Design review of a nanobody against an anti-sigma factor antagonist

The target is an anti-sigma factor antagonist from Candidatus Marinimicrobia, possibly a single domain of it: MKYSHDQVGDTLIFRIEEHRLHTALSVEVKEKLDELLQNKEVKNLLFNLSMVKSIDSSGLSSLLFGRRLIADREGKCLIINPQPKVTSLMRIARLDTVFIIHDDEGSALKSL

The starting nanobody, which is the first lead, is: EVQLVESGGGLVQAGGSLRLSCVASGILSADSPMAWYRQPPGNERDWVATILVDWINYADSVKGRFTVSRDNAKNTLYLQMNSLEPEDTATYYCWDLDAQIWGQGTLVTVSS

Co-folded model of the target and the binder:
Amino acid sequence: MKYSHDQVGDTLIFRIEEHRLHTALSVEVKEKLDELLQNKEVKNLLFNLSMVKSIDSSGLSSLLFGRRLIADREGKCLIINPQPKVTSLMRIARLDTVFIIHDDEGSALKSL
Amino acid sequence: EVQLVESGGGLVQAGGSLRLSCVASGILSADSPMAWYRQPPGNERDWVATILVDWINYADSVKGRFTVSRDNAKNTLYLQMNSLEPEDTATYYCWDLDAQIWGQGTLVTVSS
Repeated sequence: MKYSHDQVGDTLIFRIEEHRLHTALSVEVKEKLDELLQNKEVKNLLFNLSMVKSIDSSGLSSLLFGRRLIADREGKCLIINPQPKVTSLMRIARLDTVFIIHDDEGSALKSL
Repeated sequence: EVQLVESGGGLVQAGGSLRLSCVASGILSADSPMAWYRQPPGNERDWVATILVDWINYADSVKGRFTVSRDNAKNTLYLQMNSLEPEDTATYYCWDLDAQIWGQGTLVTVSS
């Protein structure tokens, strides 16, 4: 899986650098989140989806998996720059009531 | 190839209950996000509820009165509607994220 991550303070930035967040990739995302979030100092999680063009139910499940891990720490889970098709699917499912969406990582970090 | 068929609508008196079903034909992921929407006469479709795996969220107007459940063995999504009010009168639609389809709807009329 092509991805990158950074930590800024207690916030983990997870960047999915693939175009399709589907079944096989979603398993890898969950595995990497489990590994990275062994660091209990991480309180917030940012998913940067700027490169993701397509998402299915498995992909959304991987995002909710990360959100659940962060919610157990009383932190926030944010979505960065989802492309229009991904945003539209999230809105129909009303996941915009579950995730806070930002246009860029800077604005998301300031909101924390 | 995948179709959604809603049923269980009808005429009911205020305070009554109805159970709607949404049966999927064809192959759907058991984890695909599904939603209930409703369209009151002469109005736009309004979100009612979303189910994603073990996460369920409801519109404020129906919380405590409506319950979503899923029977994966029957490929069926349910909406249990209690304490119905005339304002609940609408055509109810189910929607599936992975297939990106709507059903044809089932009419619910709540009389005072």

The site is mostly helical. One side includes the target's Asp56, Ser57, Leu60 and Leu64, and the other is a largely hydrophobic stretch from Leu89 to Val98. All three of the binder's CDR loops take part, along with its framework residues Tyr37 and Trp47. Numbering runs sequentially along each chain and follows no antibody scheme. Every structure and outcome here comes from computation, and none has been measured.

For the variant taking Asp31 to Tyr, the interface is predicted to bind worse. This CDR1 aspartate only grazes the target's Ser57, and with tyrosine there is no reliable model of the complex. So faint a contact does not explain the loss.

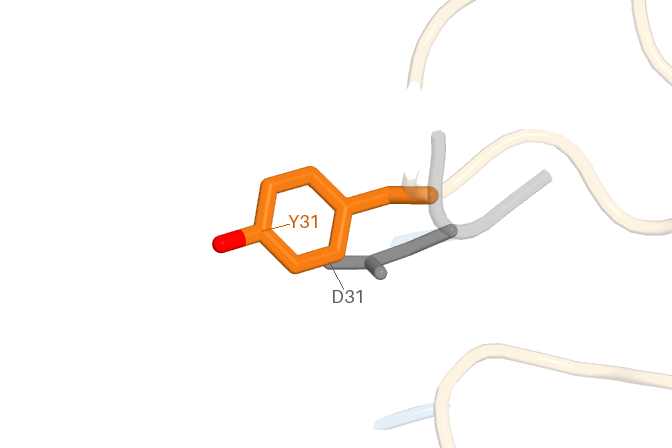
Asp31 to Tyr, with the old side chain gray and the new one orange; target residues, blue in these close-ups, are too distant to appear here. In every panel, a dashed line is a polar contact in that particular model; the text counts only contacts that most of the models share.

With Trp95 to Val, the binder is expected to grip the target about the same. The CDR3 tryptophan rests against the target's Ile92 and Ala93. The variant's placement is uncertain, so the tie is weak evidence that a small side chain can do this job. Trp95 stays.

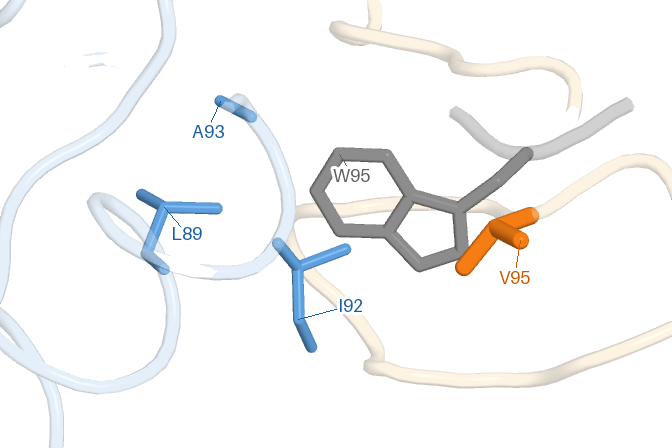
Trp95 to Val beside the target's Leu89, Ile92 and Ala93.

Predicted binding with Ser32 to Gly worsens. The CDR1 serine just brushes the target's Ser57, and the variant has no dependable docked structure. Glycine may loosen the loop, though the contacts cannot confirm this.

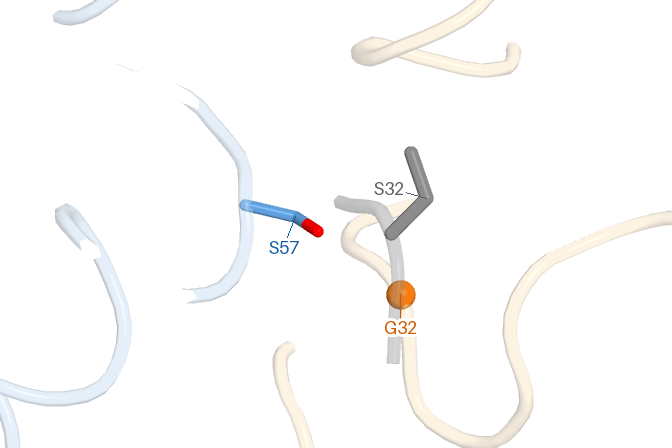
Ser32 to Gly near the target's Ser57.

As for Trp95 to Ser together with Leu97 to Phe, the binder ends up binding worse in the prediction. In the current lead these CDR3 residues cover the target's Ile92 and Ala93, and its Asp56 and Leu60, respectively. The variant cannot be placed with confidence, and neither edit can be blamed alone.

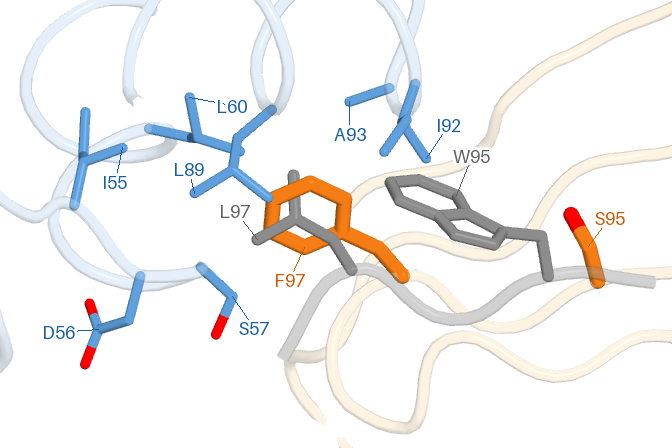
Trp95 to Ser and Leu97 to Phe among target residues including Asp56, Leu60, Ile92 and Ala93.

Relative to the current lead, Asp31 to Ser makes the modelled interaction weaker. Again the binding geometry is unresolved. Since both a large and a small replacement fare worse, the aspartate may matter for the shape or charge of CDR1 more than for its glancing contact with the target's Ser57.

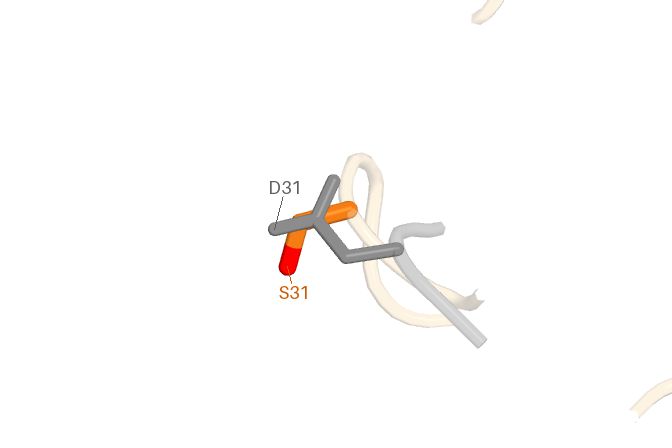
Asp31 to Ser, with no target residue near enough to draw.

Per the model, binding after Leu97 to Asn moves downward. The binder's leucine lies against the target's Asp56 and Leu60. No trustworthy arrangement emerges for the variant, but a short polar amide is plausibly poor cover for the hydrophobic Leu60.

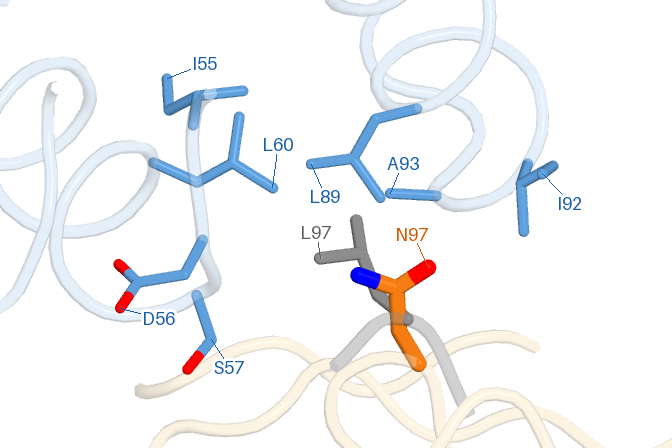
Leu97 to Asn among target residues including Asp56, Leu60 and Leu89.

For the variant combining Thr50 to Tyr with Asp98 to Leu, the computed interface binds worse. Thr50 in CDR2 hydrogen bonds to the backbone of the target's Ala93, while Asp98 in CDR3 bonds to both the backbone and side chain of the target's Ser57. Both polar anchors change at once and the docking is uncertain, so their shares of the loss are unknown. The starting design remains the current lead.

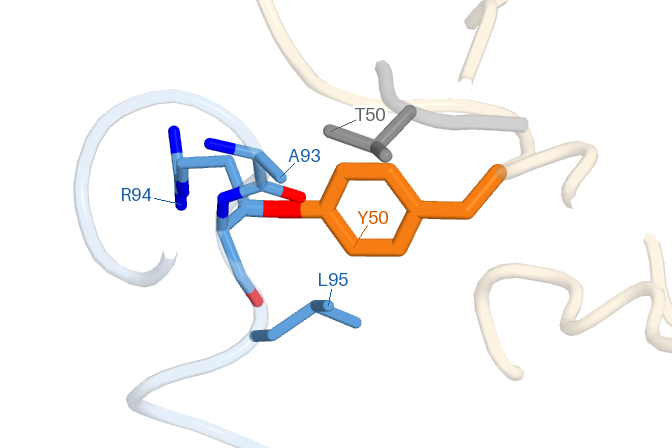
Thr50 to Tyr beside the target's Ala93, Arg94 and Leu95.

With Pro33 to Leu, the binder is predicted to grip the target far better. The CDR1 proline simply leans on the target's Ser57. Leucine makes a backbone hydrogen bond to that serine and reaches the target's Ala93. Proline lacks a backbone NH, so the gain may come from freeing that group while adding a well-sized hydrophobic side chain. The binder's Leu52 also shifts from the target's Leu64 onto Ser57, Leu60 and Ser61. This variant becomes the current lead.

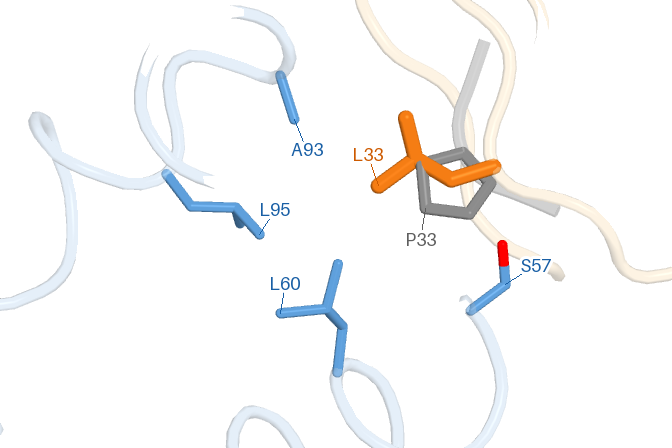
Pro33 to Leu among the target's Ser57, Leu60, Ala93 and Leu95.

Modelled binding with Ser32 to Thr worsens. Threonine skims the target's Ser57 just as serine does. Elsewhere, the binder's Leu52 regains the target's Leu64, but its Asn57 loses a hydrogen bond to the target's Thr97, and its Trp95 leaves the target's Leu89 and Ala93. Taken with the glycine result, this suggests that serine helps set the loop's shape.

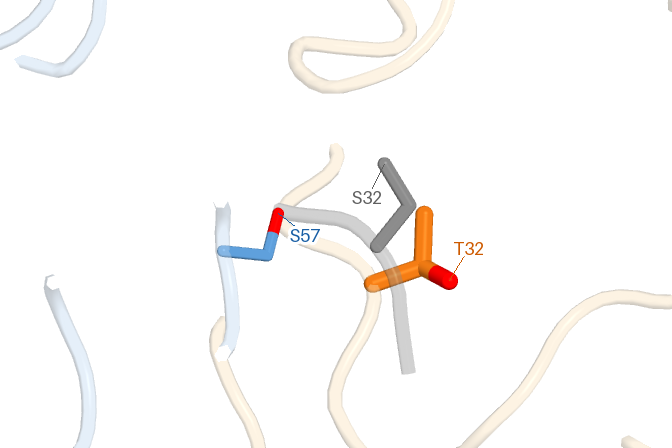
Ser32 to Thr near the target's Ser57.

As for Leu52 to Phe, the binder is expected to end up binding worse. The CDR2 ring keeps leucine's contacts with the target's Ser57, Leu60 and Ser61 and adds Leu64. However, the binder's Trp55 loses that same Leu64, its Leu97 loses the target's Leu89, and its Asn57 no longer bonds to the target's Thr97. The larger ring seems to gain ground at other residues' expense.

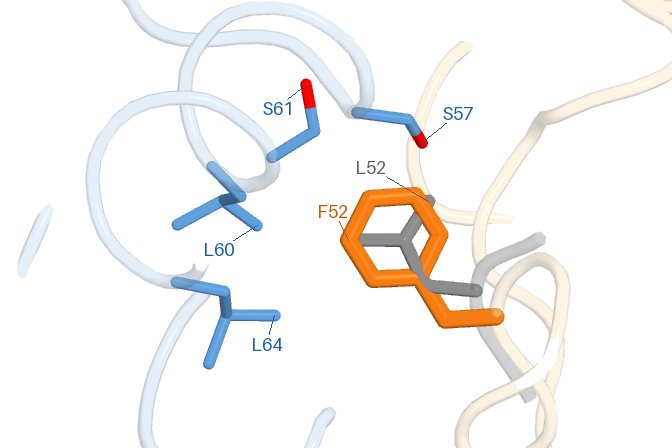
Leu52 to Phe against the target's Ser57, Leu60, Ser61 and Leu64.

Relative to the current lead, Gln100 to Glu makes the predicted interaction stronger. Both CDR3 side chains lie against the target's Leu89, but glutamate also forms a salt bridge with the target's Lys85. Nearly the same shape now carries a complementary charge, which probably explains the gain. The edit is carried forward.

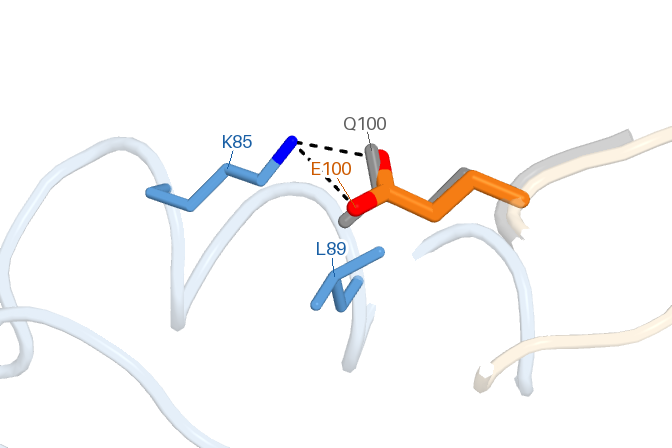
Gln100 to Glu beside the target's Lys85 and Leu89.

Per the model, binding after Val53 to Glu together with Leu97 to Tyr moves upward. Valine in CDR2 has no consistent contact, whereas glutamate hydrogen bonds to the target's Ser61. Tyrosine keeps leucine's hold on the target's Asp56 and Leu60, also covers Ile55, Ser57 and Leu89, and bonds to the Ile55 backbone. The binder's Asp98 is no longer close to the like-charged target Asp56, although its Thr50 stops packing on the target's Ala93. Either edit could be responsible, and both join the current lead.

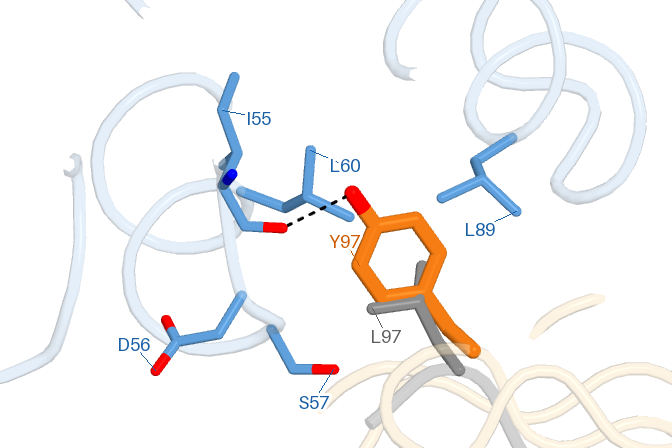
Leu97 to Tyr against the target's Ile55, Asp56, Ser57, Leu60 and Leu89.

For the variant pairing Leu33 to Ile with Trp95 to Phe, the interface is predicted to bind far worse. Both original side chains meet the target's Ala93, and the tryptophan also covers its Leu89 and Ile92. The variant yields no credible docked arrangement. Changed branching and a smaller ring may spoil this shared packing, but their effects cannot be separated.

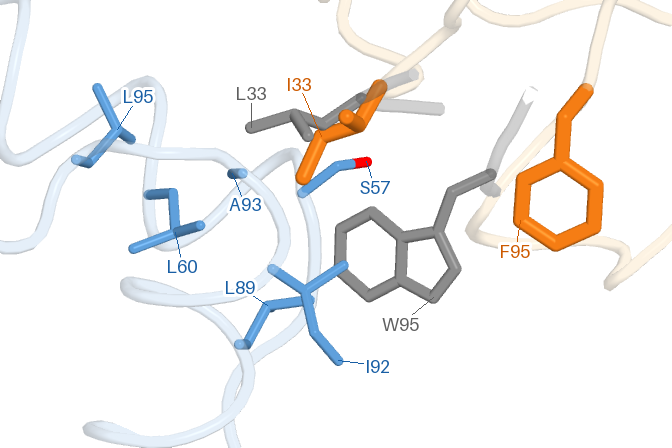
Leu33 to Ile and Trp95 to Phe around target residues including Ser57, Leu89, Ile92 and Ala93.

With Leu33 to Tyr, the binder grips the target far worse in the model. Tyrosine keeps leucine's contacts with the target's Ser57 and Ala93, adds Leu60 and Leu95, and bonds to the Ala93 backbone. Meanwhile the binder's Thr50 loses its own bond to that backbone, and its Asn57 loses the bond to the target's Thr97. The ring appears too bulky to fit without unsettling CDR2.

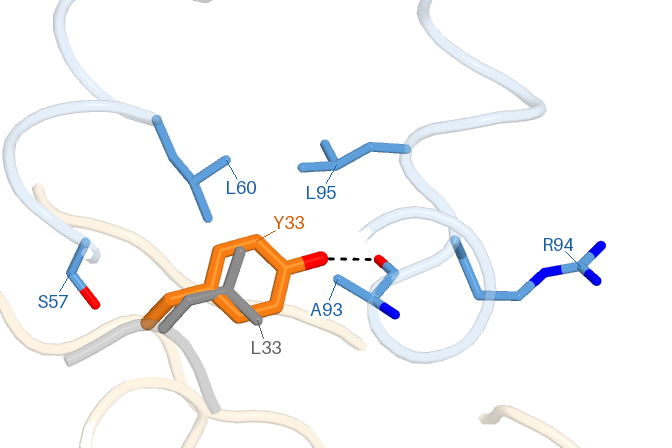
Leu33 to Tyr among target residues including Ser57, Leu60, Ala93 and Leu95.

Computed binding with Asp98 to Leu, this time alone, worsens sharply. Leucine touches the target's Asp56, Ser57 and Leu89 but cannot reproduce aspartate's hydrogen bonds to Ser57. The binder's Tyr37 also lets go of the target's Ile92, and its Leu52 leaves the target's Ser61. New contacts with the target's Ile92, Ala93 and Arg94 do not compensate, which suggests that aspartate holds the interface in register.

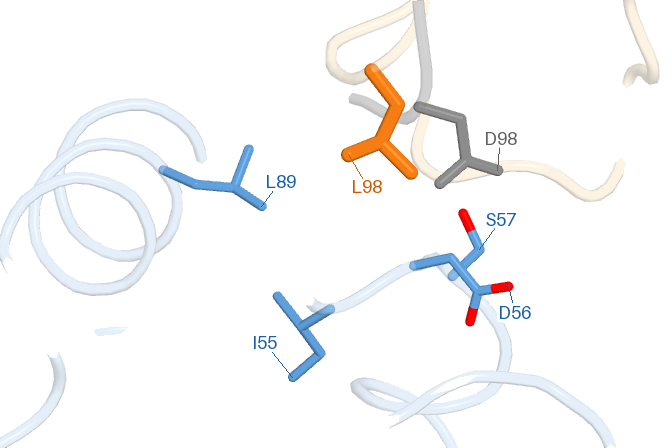
Asp98 to Leu beside the target's Ile55, Asp56, Ser57 and Leu89.

As for Leu52 to His together with Glu100 to Asn, the binder is predicted to bind about as well as before. Histidine trades leucine's packing on the target's Leu60 and Ser61 for hydrogen bonds to Ser61 and the Ser57 backbone, while the binder's Leu33 picks up Leu60. Asparagine still touches the target's Leu89 but gives up the Lys85 salt bridge. A gain may be offsetting a loss, though neither edit is tested alone. The current lead is unchanged.

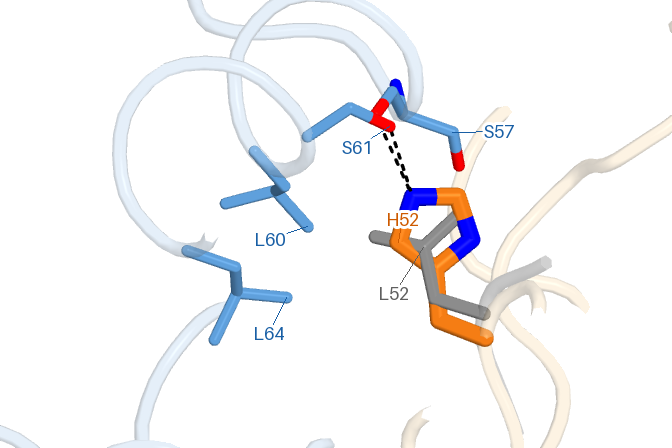
Leu52 to His against the target's Ser57, Leu60, Ser61 and Leu64.

The best design carries Pro33 to Leu, Val53 to Glu, Leu97 to Tyr and Gln100 to Glu. It has a confidently modelled interface and is predicted to bind far better than the start: EVQLVESGGGLVQAGGSLRLSCVASGILSADSLMAWYRQPPGNERDWVATILEDWINYADSVKGRFTVSRDNAKNTLYLQMNSLEPEDTATYYCWDYDAEIWGQGTLVTVSS

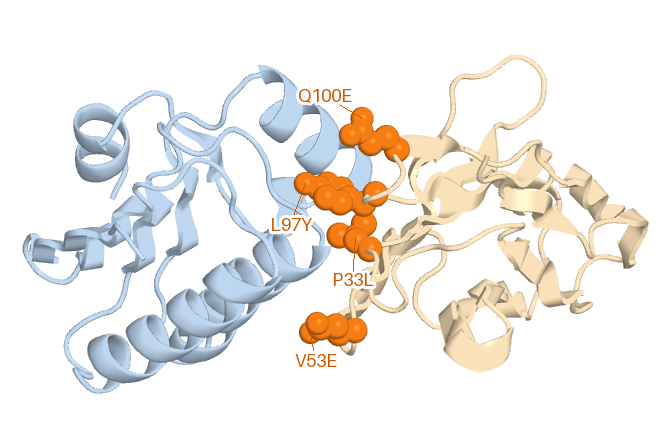
The final complex, with the target pale blue, the binder pale orange and the side chains that differ from the start as orange spheres.

The predictions favor a binder that holds the target's Ser57 with hydrogen bonds while covering the hydrophobic surface beside it. That calls for aspartate at binder position 98 and, at position 33, a medium-sized hydrophobic residue with a free backbone NH, leucine being the best tried. The binder's Trp95 covers the target's Leu89, Ile92 and Ala93, and its Trp55 covers the target's Leu64, Leu95 and Val98. Tyrosine at binder position 97 supplies both a ring and a hydrogen bond, though its support comes from a paired edit.

Around this core, the models favor acidic binder residues facing polar or positive partners on the target: Glu100 with Lys85, the unedited Asp54 with Arg68, and Glu53, the other half of that paired edit, with Ser61. The hydrogen bonds from the binder's Tyr37, Thr50 and Asn57 to the target's Ile92, Ala93 and Thr97, respectively, look worth preserving, since several weaker variants lose one or more of them.

The predictions argue against tyrosine at binder position 33, phenylalanine at 52, asparagine at 97 and leucine at 98, and against casual changes to the binder's Asp31 and Ser32, however little they touch the target. Extra contacts at an edited residue are expected to help only when the rest of the interface keeps its hold.